The starting design is a 124-residue nanobody directed at a PIG-L family deacetylase from Bacillota.

Target sequence: MLPIPDLMEARNVLVVAPHPDDAEIAAGGTIALLAEKGAKITYAMVTDGSRGGLQPGISEAQMASIRRAEQEQAGKVLGVADIVWLGFQDTEVPQAEIVREPLISLIREIQPDFVITLDPWLPYEAHPDHRRTSMAAVEACLFAGLPMIQPEDLEHGLAPWQVTGIALALSAKPNTFIGIDSSWDKKVQALRCHKSQFPDPVWNMFYPMILAKSEEYGRRANAKTGEAFKVLTTTHLHVMPDTWQA

Starting design: QVKLEESGGGLVQAGGSLRLSCAASERVFRIYNMAWFRQAPGAEREFVAVILPNAGSTYYADSVKGRFTISRDNAKVTVYLQMNNLKREDTAVYFCAVVPYFSSNGGPIRAAYWGQGTQVTVSS

Folding the sequences together gives this model.
């Protein structure tokens, strides 16, 4: 079976997330660890979460402004170097072939050795923004190394780029478990930056759930708390019948 | 095919106003961030303003905040730049652009497609 690369050796990481808070939920502990080890972390936020408000009287534009600021603060807590916004509409992310266009160019610009995103094959994931974003990110990794795909990028100095690995968070079949005991407090602090999404009543229901899942993953990482990923290469993602077992 | 057509440039006295227009294809208009850049003689092209496709969120360069307004008309498939209180330093060729992504913390803002540009000249 093809070897998987080591996520914790990554030095230049692009995290592709559908909405503000998704990266912190899925991988905040691991992101903080990578940043502590000197990795450059860039977020690609596909939407600004403008439709995530429950308060009457707040416009989509106002909610987008709030959530952009919350995401920036959460990124600072985790040591994220830059947040890049793609500008797609919350709840209306288009099909993957559209979203991957800017992602291919962004991969070629940033030249990440790892991309982190959500697992596009997670069963029962109903939110189309999650499925479409994560599928676009995986397709962009597959295609960014191909010189005949988006050849106009070269006019802007963006040459083909092959990532070393892709880490799929919230996977039903993870192959990589990262202990996050030393970064757990940063993950929680970053999550709490999303005040519009985690007011106290919501937080009180949410926190026990993420702690319990983190303890489950932690046991697989010989730690109290953990995060889990399916880590693959682009070779795993093309005509390889055994990748589901990797 | 992406085609961007700017119009509305011209000569205007300092303190005056102009409105620039940019027509785009329907797909581009609905999906991508639309932006204005400008290039003064002998200078590099610089970001002016960006508008997101659906919610209409906007972001402006510091040099134009409070004076310029980017807007969109979905029915006409057109992005506008309303420029008020024009100054001599606003003299430039203004370009409409598609911006697939942008950094909110002052990092690079990158255009994928450009219009041909429209000249704005501010006289004293």
């Amino acid at each position: 079976m093809l070897p998987i690369p080591d996520l914790m050796e990554a030095r230049n990481v692009l995290v592709v997330a559908p909405h503000p808070d998704d990266a912190e939920i899925a991988a905040g502990g691991t992101i903080a660890l990578l940043a502590e080890k000197g990795a450059k972390i860039t977020y690609a936020m596909v939407t600004d979460g403008s439709r995530g408000g429950l308060q009457p009287g707040i416009s989509e534009a106002q909610m987008a402004s709030i959530r952009r600021a919350e995401q920036e603060q959460a990124g600072k807590v985790l040591g994220v170097a830059d947040i890049v916004w793609l500008g797609f509409q919350d709840t209306e992310v288009p099909q993957a072939e559209i979203v991957r266009e800017p992602l291919i160019s962004l991969i070629r610009e940033i030249q990440p050795d790892f991309v982190i995103t959500l697992d596009p094959w997670l069963p029962y994931e109903a939110h189309p923004d999650h499925r479409r974003t994560s599928m676009a990110a995986v397709e962009a990794c597959l295609f960014a190394g191909l010189p005949m795909i988006q050849p106009e990028d070269l006019e802007h100095g963006l040459a083909p780029w092959q990532v070393t690995g892709i880490a799929l968070a919230l996977s039903a079949k993870p192959n990589t478990f990262i202990g996050i005991d030393s970064s757990w407090d940063k993950k929680v602090q970053a999550l709490r930056c999303h005040k519009s999404q985690f007011p106290d009543p919501v937080w009180n229901m949410f926190y026990p759930m993420i702690l319990a899942k983190s303890e489950e993953y932690g046991r697989r990482a010989n730690a109290k708390t953990g995060e889990a990923f399916k880590v693959l290469t682009t070779t795993h993602l093309h005509v390889m019948p055994d990748t589901w077992q990797a | 095919q992406v085609k961007l057509e700017e119009s509305g440039g011209g000569l205007v006295q300092a303190g005056g106003s102009l409105r620039l227009s940019c027509a785009a294809s329907e797909r581009v208009f609905r999906i991508y961030n639309m932006a204005w850049f400008r290039q003064a003689p002998g200078a590099e092209r610089e970001f002016v303003a960006v508008i997101l496709p659906n919610a209409g969120s906007t972001y402006y360069a510091d040099s134009v905040k409070g004076r310029f307004t980017i807007s969109r008309d979905n029915a006409k498939v057109t992005v506008y730049l309303q420029m008020n209180n024009l100054k001599r330093e606003d003299t430039a060729v203004y370009f409409c652009a598609v911006v697939p992504y942008f950094s909110s913390n002052g990092g690079p803002i990158r255009a994928a497609y450009w219009g041909q540009g429209t000249q704005v000249t501010v006289s004293s």

Residues are numbered sequentially along each chain, without an antibody scheme. All structures and binding effects here are computed, and none has been tested experimentally.

The binder's CDR3 loop lies along a target strand, with Phe102 pairing backbone to backbone with target Trp85. Binder Tyr101 nestles between that strand and a helix, and binder Arg110 forms a salt bridge with target Glu109. CDR1 reaches target Leu86, Phe88, Ile98 and Glu101, while CDR2 rests on the target loop at Gly87 and Gln89. Each variant is compared with the working design, the best so far.

Binder Arg27 only grazes target Ile98, as binder Pro108 does target Glu109. Can arginine 27 to tyrosine with proline 108 to lysine be regarded as beneficial for predicted binding?

Result: No, the pair is predicted to be inconsequential and is not kept. Lys108 forms a salt bridge with target Asp82 and lies against Glu109 and Ile110, but also nears the target's positive Lys40. Hydrogen bonds shift elsewhere, so gains and losses may cancel.

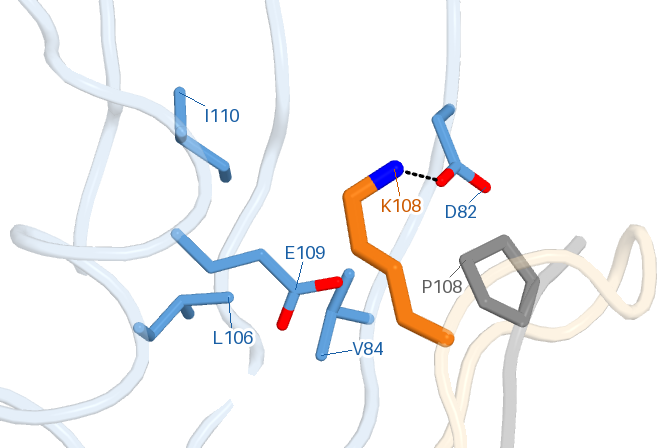
Proline 108 to lysine, with the old side chain gray, the new one orange, and target residues including Asp82, Glu109 and Ile110 blue. Throughout, dashed lines are the polar contacts of just the one model drawn; only those that persist from model to model count as bonds in the text.

What would you expect arginine 27 to isoleucine, alone at that glancing contact with target Ile98, to do to binding strength?

Result: Probably nothing, and the starting design stands. Ile27 makes no lasting contact with the target, suggesting that this position contributes little.

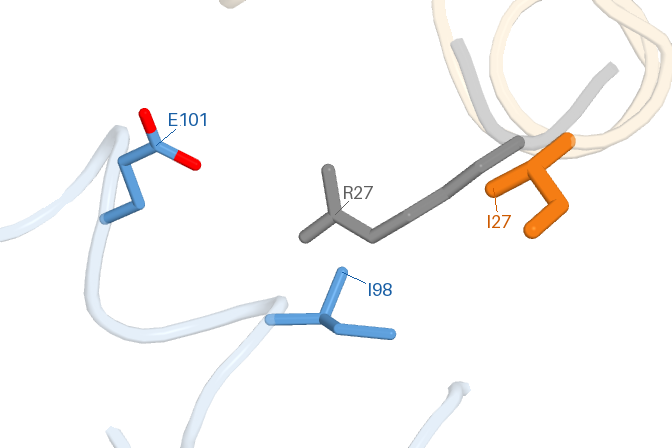
Arginine 27 to isoleucine, with target Ile98 and Glu101.

Binder Leu52 rests on target Gly87, and binder Tyr113 brushes target Glu152. Is it true that leucine 52 to tyrosine with tyrosine 113 to arginine would leave modeled binding unaffected?

Result: No, binding is predicted to drop, and both are discarded. Tyr52 gives up that packing for faint contacts with target Asp48, Arg68 and Trp85, while Arg113 stays marginal. Binder Tyr101 also loses its packing against target Pro102. A looser fit may be responsible, but neither mutation can be singled out.

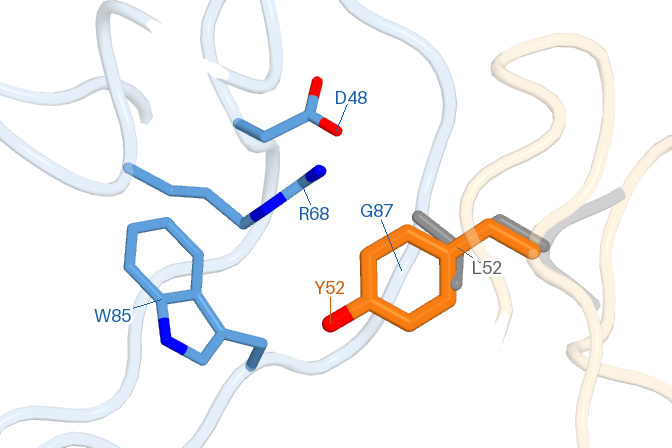
Leucine 52 to tyrosine, with target Asp48, Arg68, Trp85 and Gly87.

Binder Asn33 hydrogen-bonds to the backbone of target Leu86. Which direction does predicted affinity move with asparagine 33 to methionine?

Result: Nowhere; the estimate stays about level, and Asn33 remains. Met33 leans on target Gly87, and binder Ser104 gains a hydrogen bond to the backbone of target Ile83, perhaps offsetting the lost bond.

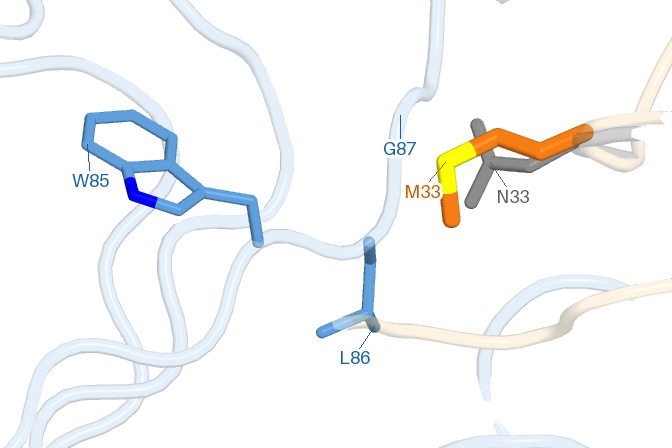
Asparagine 33 to methionine, with target Trp85, Leu86 and Gly87.

Can tyrosine 113 to glutamine, at the binder's light contact with target Glu152, be regarded as beneficial for modeled engagement?

Result: No, it is computed to be inconsequential and is set aside. Gln113 has no stable partner, and CDR1 loses contacts with target Ile98 and Glu101 at no apparent cost. Tyrosine seems dispensable here.

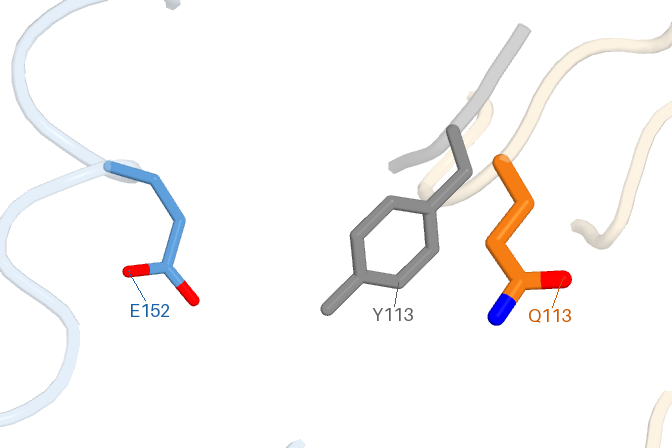
Tyrosine 113 to glutamine, with target Glu152.

The backbone of binder Ala55 hydrogen-bonds to target Gln89. What, if anything, would you expect alanine 55 to arginine to do to binding strength?

Result: Probably nothing, so alanine stays. Arg55 packs against target Gln89 instead, but approaches the like-charged target Arg51, and binder Asn105 loses its bond to target Asp82. The added packing may only just repay these costs.

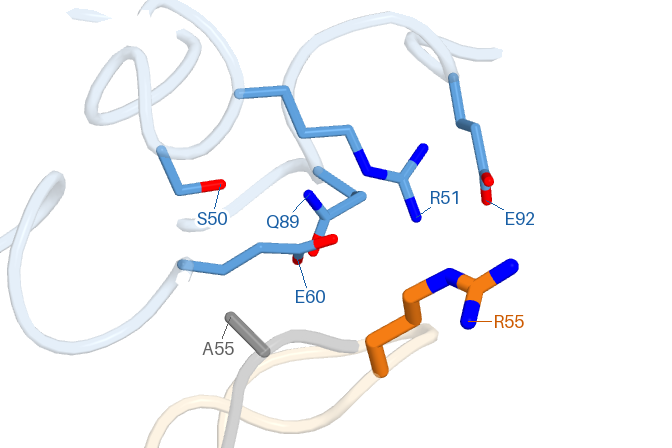
Alanine 55 to arginine, with target Arg51, Glu60 and Gln89.

Binder Asn54 sits against target Gln89. Is it true that asparagine 54 to serine would leave predicted binding unaffected?

Result: No, binding is predicted to rise, and this variant becomes the working design. Ser54 hydrogen-bonds to target Asp48, and its backbone pairs with that of target Gly87. The shorter side chain probably lets the loop settle while offering a hydroxyl that suits the carboxylate.

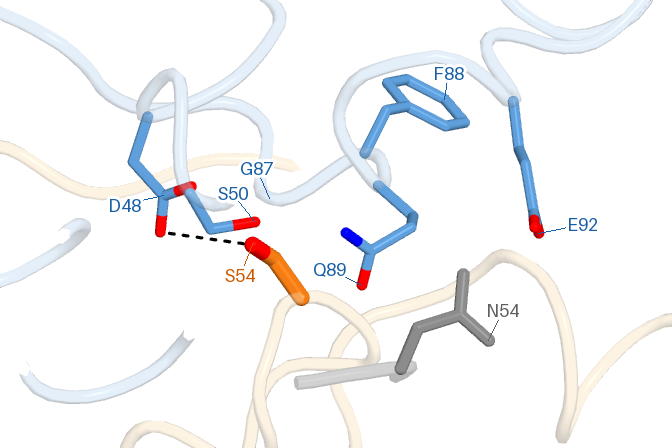
Asparagine 54 to serine, with target Asp48, Gly87 and Gln89.

Binder Asn33 bonds to the target's Leu86 backbone, and binder Ser103 to target Asp82. Which direction does computed affinity move with asparagine 33 to histidine plus serine 103 to valine?

Result: Sharply downward in the prediction, and the pair is rejected. The binder can no longer be placed reliably, so new contacts cannot be read. Valine lacks serine's hydroxyl and histidine is bulkier than asparagine, so either or both might upset the fit along the target strand.

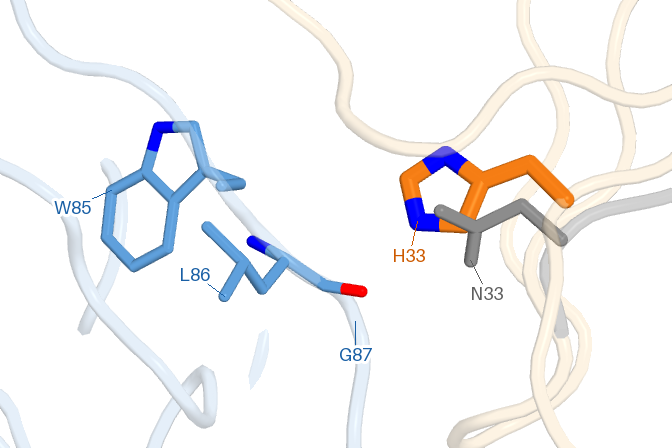
Asparagine 33 to histidine, with target Trp85, Leu86 and Gly87.

Binder Gly56 has no consistent contact with the target. Can glycine 56 to valine be regarded as beneficial for predicted engagement?

Result: No, it is predicted to be detrimental, and glycine stays. Val56 reaches target Glu60 and Ala61, and binder Ser57 bonds to target Asp48, but binder Ser54 loses its bonds to target Asp48 and Gly87. Glycine may permit a loop shape that branched valine resists.

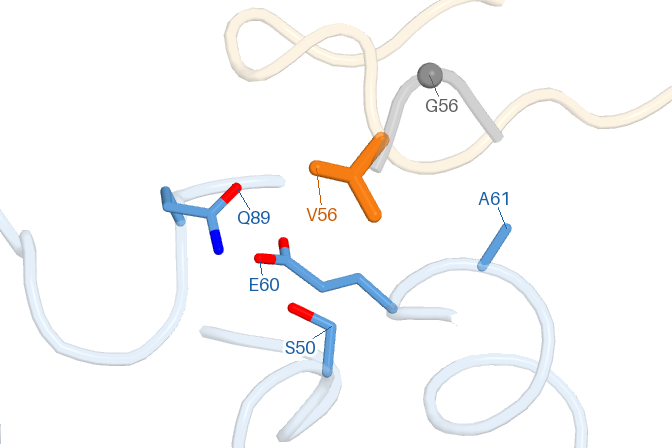
Glycine 56 to valine, with target Glu60 and Ala61.

Binder Phe102 meets target Trp85 through both packing and backbone pairing. What would you expect phenylalanine 102 to lysine to do to binding strength?

Result: Probably weaken it, according to the model, so it is not adopted. Lys102 keeps the backbone bond but loses the packing. A flexible, charged chain likely suits the neighborhood of a tryptophan less well than an aromatic ring does.

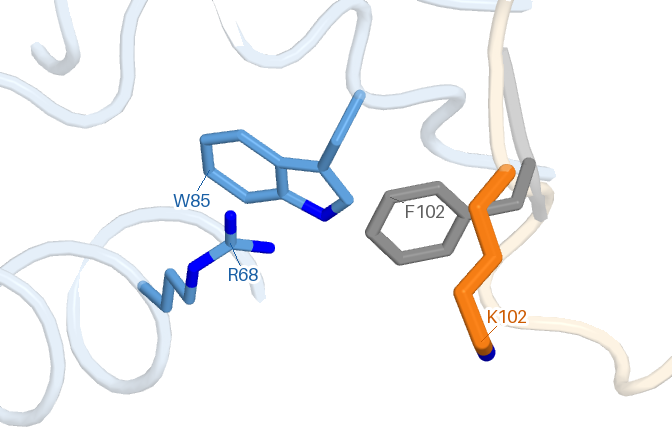
Phenylalanine 102 to lysine, with target Arg68 and Trp85.

Binder Leu52 lies on target Gly87, and binder Pro100 on target Pro102. Is it true that leucine 52 to phenylalanine with proline 100 to tyrosine would leave modeled binding unaffected?

Result: No, predicted binding rises, and both join Ser54 in the working design. Phe52 covers target Trp85 as well as Gly87, while Tyr100 spreads over the target helix at Glu101, Pro102 and Ser105. Binder Ser54 and Ala55 lose their backbone bonds, and binder Phe102 its packing on target Trp85. The broader aromatic contacts plausibly outweigh these losses, though the credit cannot be divided between the mutations.

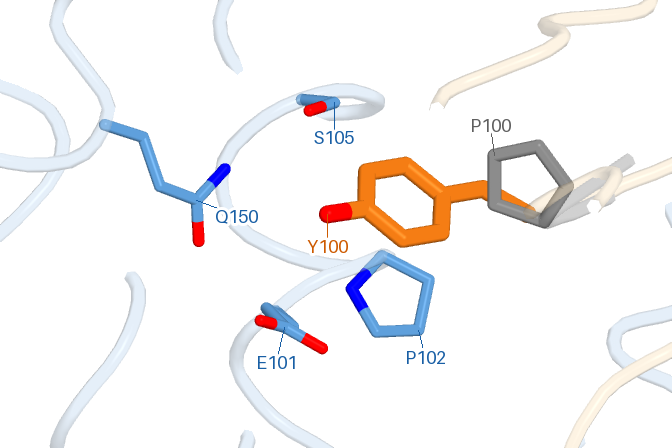
Proline 100 to tyrosine, with target Glu101, Pro102 and Ser105.

In this new setting, binder Gly56 still lacks a regular target partner. Which direction does predicted affinity move with glycine 56 to valine now?

Result: Downward again in the model, and glycine is retained. This time Val56 finds no lasting contact, and binder Tyr100 even gains a hydrogen bond to target Glu101. The contacts do not explain the decline, although a backbone preference for glycine would fit both attempts.

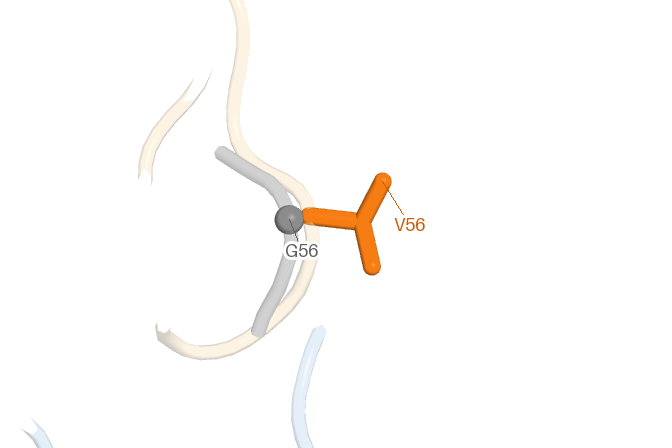
Glycine 56 to valine, with no target residue near enough to draw.

Binder Ile31 packs against target Ile98, and binder Ser54 bonds to target Asp48. Can isoleucine 31 to valine with serine 54 to alanine be regarded as beneficial for computed binding?

Result: No, the pair is predicted to be detrimental and is dropped. Val31 contacts target Phe88 instead, and Ala54 rests on target Gln89, with no hydroxyl to offer Asp48. That lost bond is a likely cause, but the shorter side chain at binder position 31 may contribute.

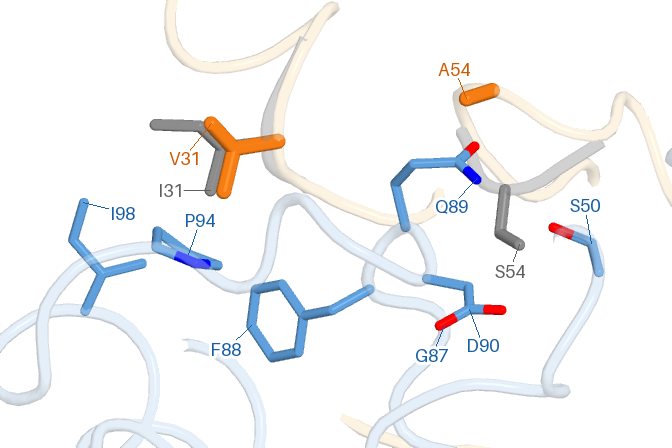
Serine 54 to alanine and isoleucine 31 to valine, with target Phe88, Gln89 and Ile98.

Binder Pro53 only skims target Gly87 and Gln89. What would you expect proline 53 to isoleucine to do to binding strength?

Result: Probably strengthen it, the model indicates, and Ile53 enters the working design. It packs against target Phe88. The backbone bonds from binder Ser54 and Ala55 to target Gly87 and Gln89 return, and binder Tyr100 bonds to target Glu101. Isoleucine seems to supply hydrophobic contact while freeing the loop from proline's constraint.

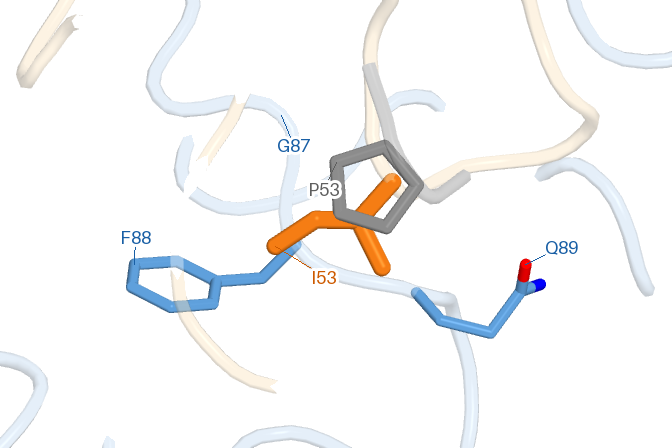
Proline 53 to isoleucine, with target Gly87, Phe88 and Gln89.

Binder Phe102 now holds target Trp85 through its backbone alone. Is it true that phenylalanine 102 to tyrosine would leave predicted binding unaffected?

Result: Yes, the prediction is essentially unchanged, and phenylalanine stays. Tyr102 preserves the backbone bond, although binder Tyr101 loses its packing on target Ser105. The added hydroxyl finds no target partner, which may be why either ring serves.

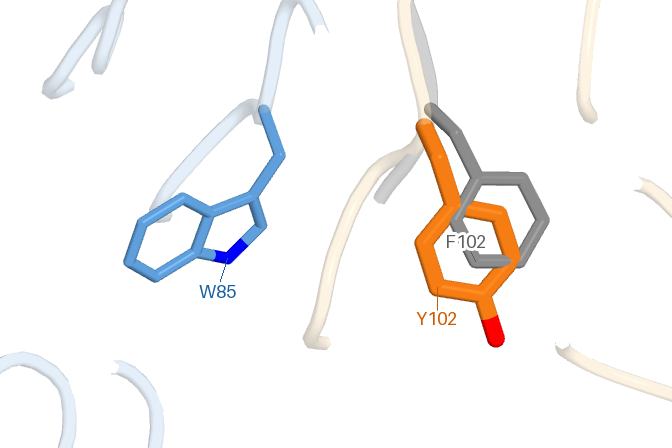
Phenylalanine 102 to tyrosine, with target Trp85.

The best design overall carries leucine 52 to phenylalanine, proline 53 to isoleucine, asparagine 54 to serine and proline 100 to tyrosine. It is predicted to bind far better than the starting design, with a confidently modeled interface.

Final design: QVKLEESGGGLVQAGGSLRLSCAASERVFRIYNMAWFRQAPGAEREFVAVIFISAGSTYYADSVKGRFTISRDNAKVTVYLQMNNLKREDTAVYFCAVVYYFSSNGGPIRAAYWGQGTQVTVSS

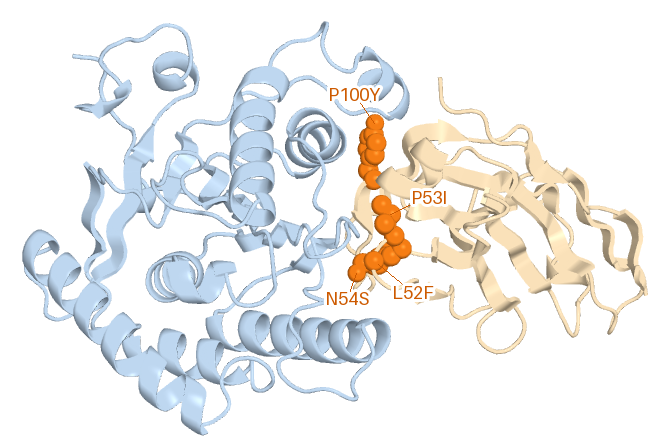
The final complex, with the target pale blue, the binder pale orange, and side chains that differ from the start as orange spheres.

Against this target, the predictions favor a binder that follows the stretch from Asp82 to Gln89 and covers the neighboring helix. In CDR2, they favor hydrophobic Ile53 against target Phe88, a small hydroxyl at 54 for target Asp48, and glycine at 56. Aromatic Phe52 and Tyr100 are favored as a pair, meeting target Trp85 and the helix respectively. Binder position 102 pairs with the target backbone and accepts phenylalanine or tyrosine.

Binder Tyr101 supplies broad packing and Arg110 a positive charge for target Glu109, though neither is varied here. Binder positions 27, 55 and 113 each tolerate a substitution without predicted gain, and 33 tolerates methionine.

The predictions disfavor valine at binder position 56, lysine at 102, Tyr52 combined with Arg113, Val31 with Ala54, and especially His33 with Val103. Extra contact alone is no guarantee: the favored design adds hydrophobic packing while keeping its hydrogen bonds to the target's backbone and acidic side chains.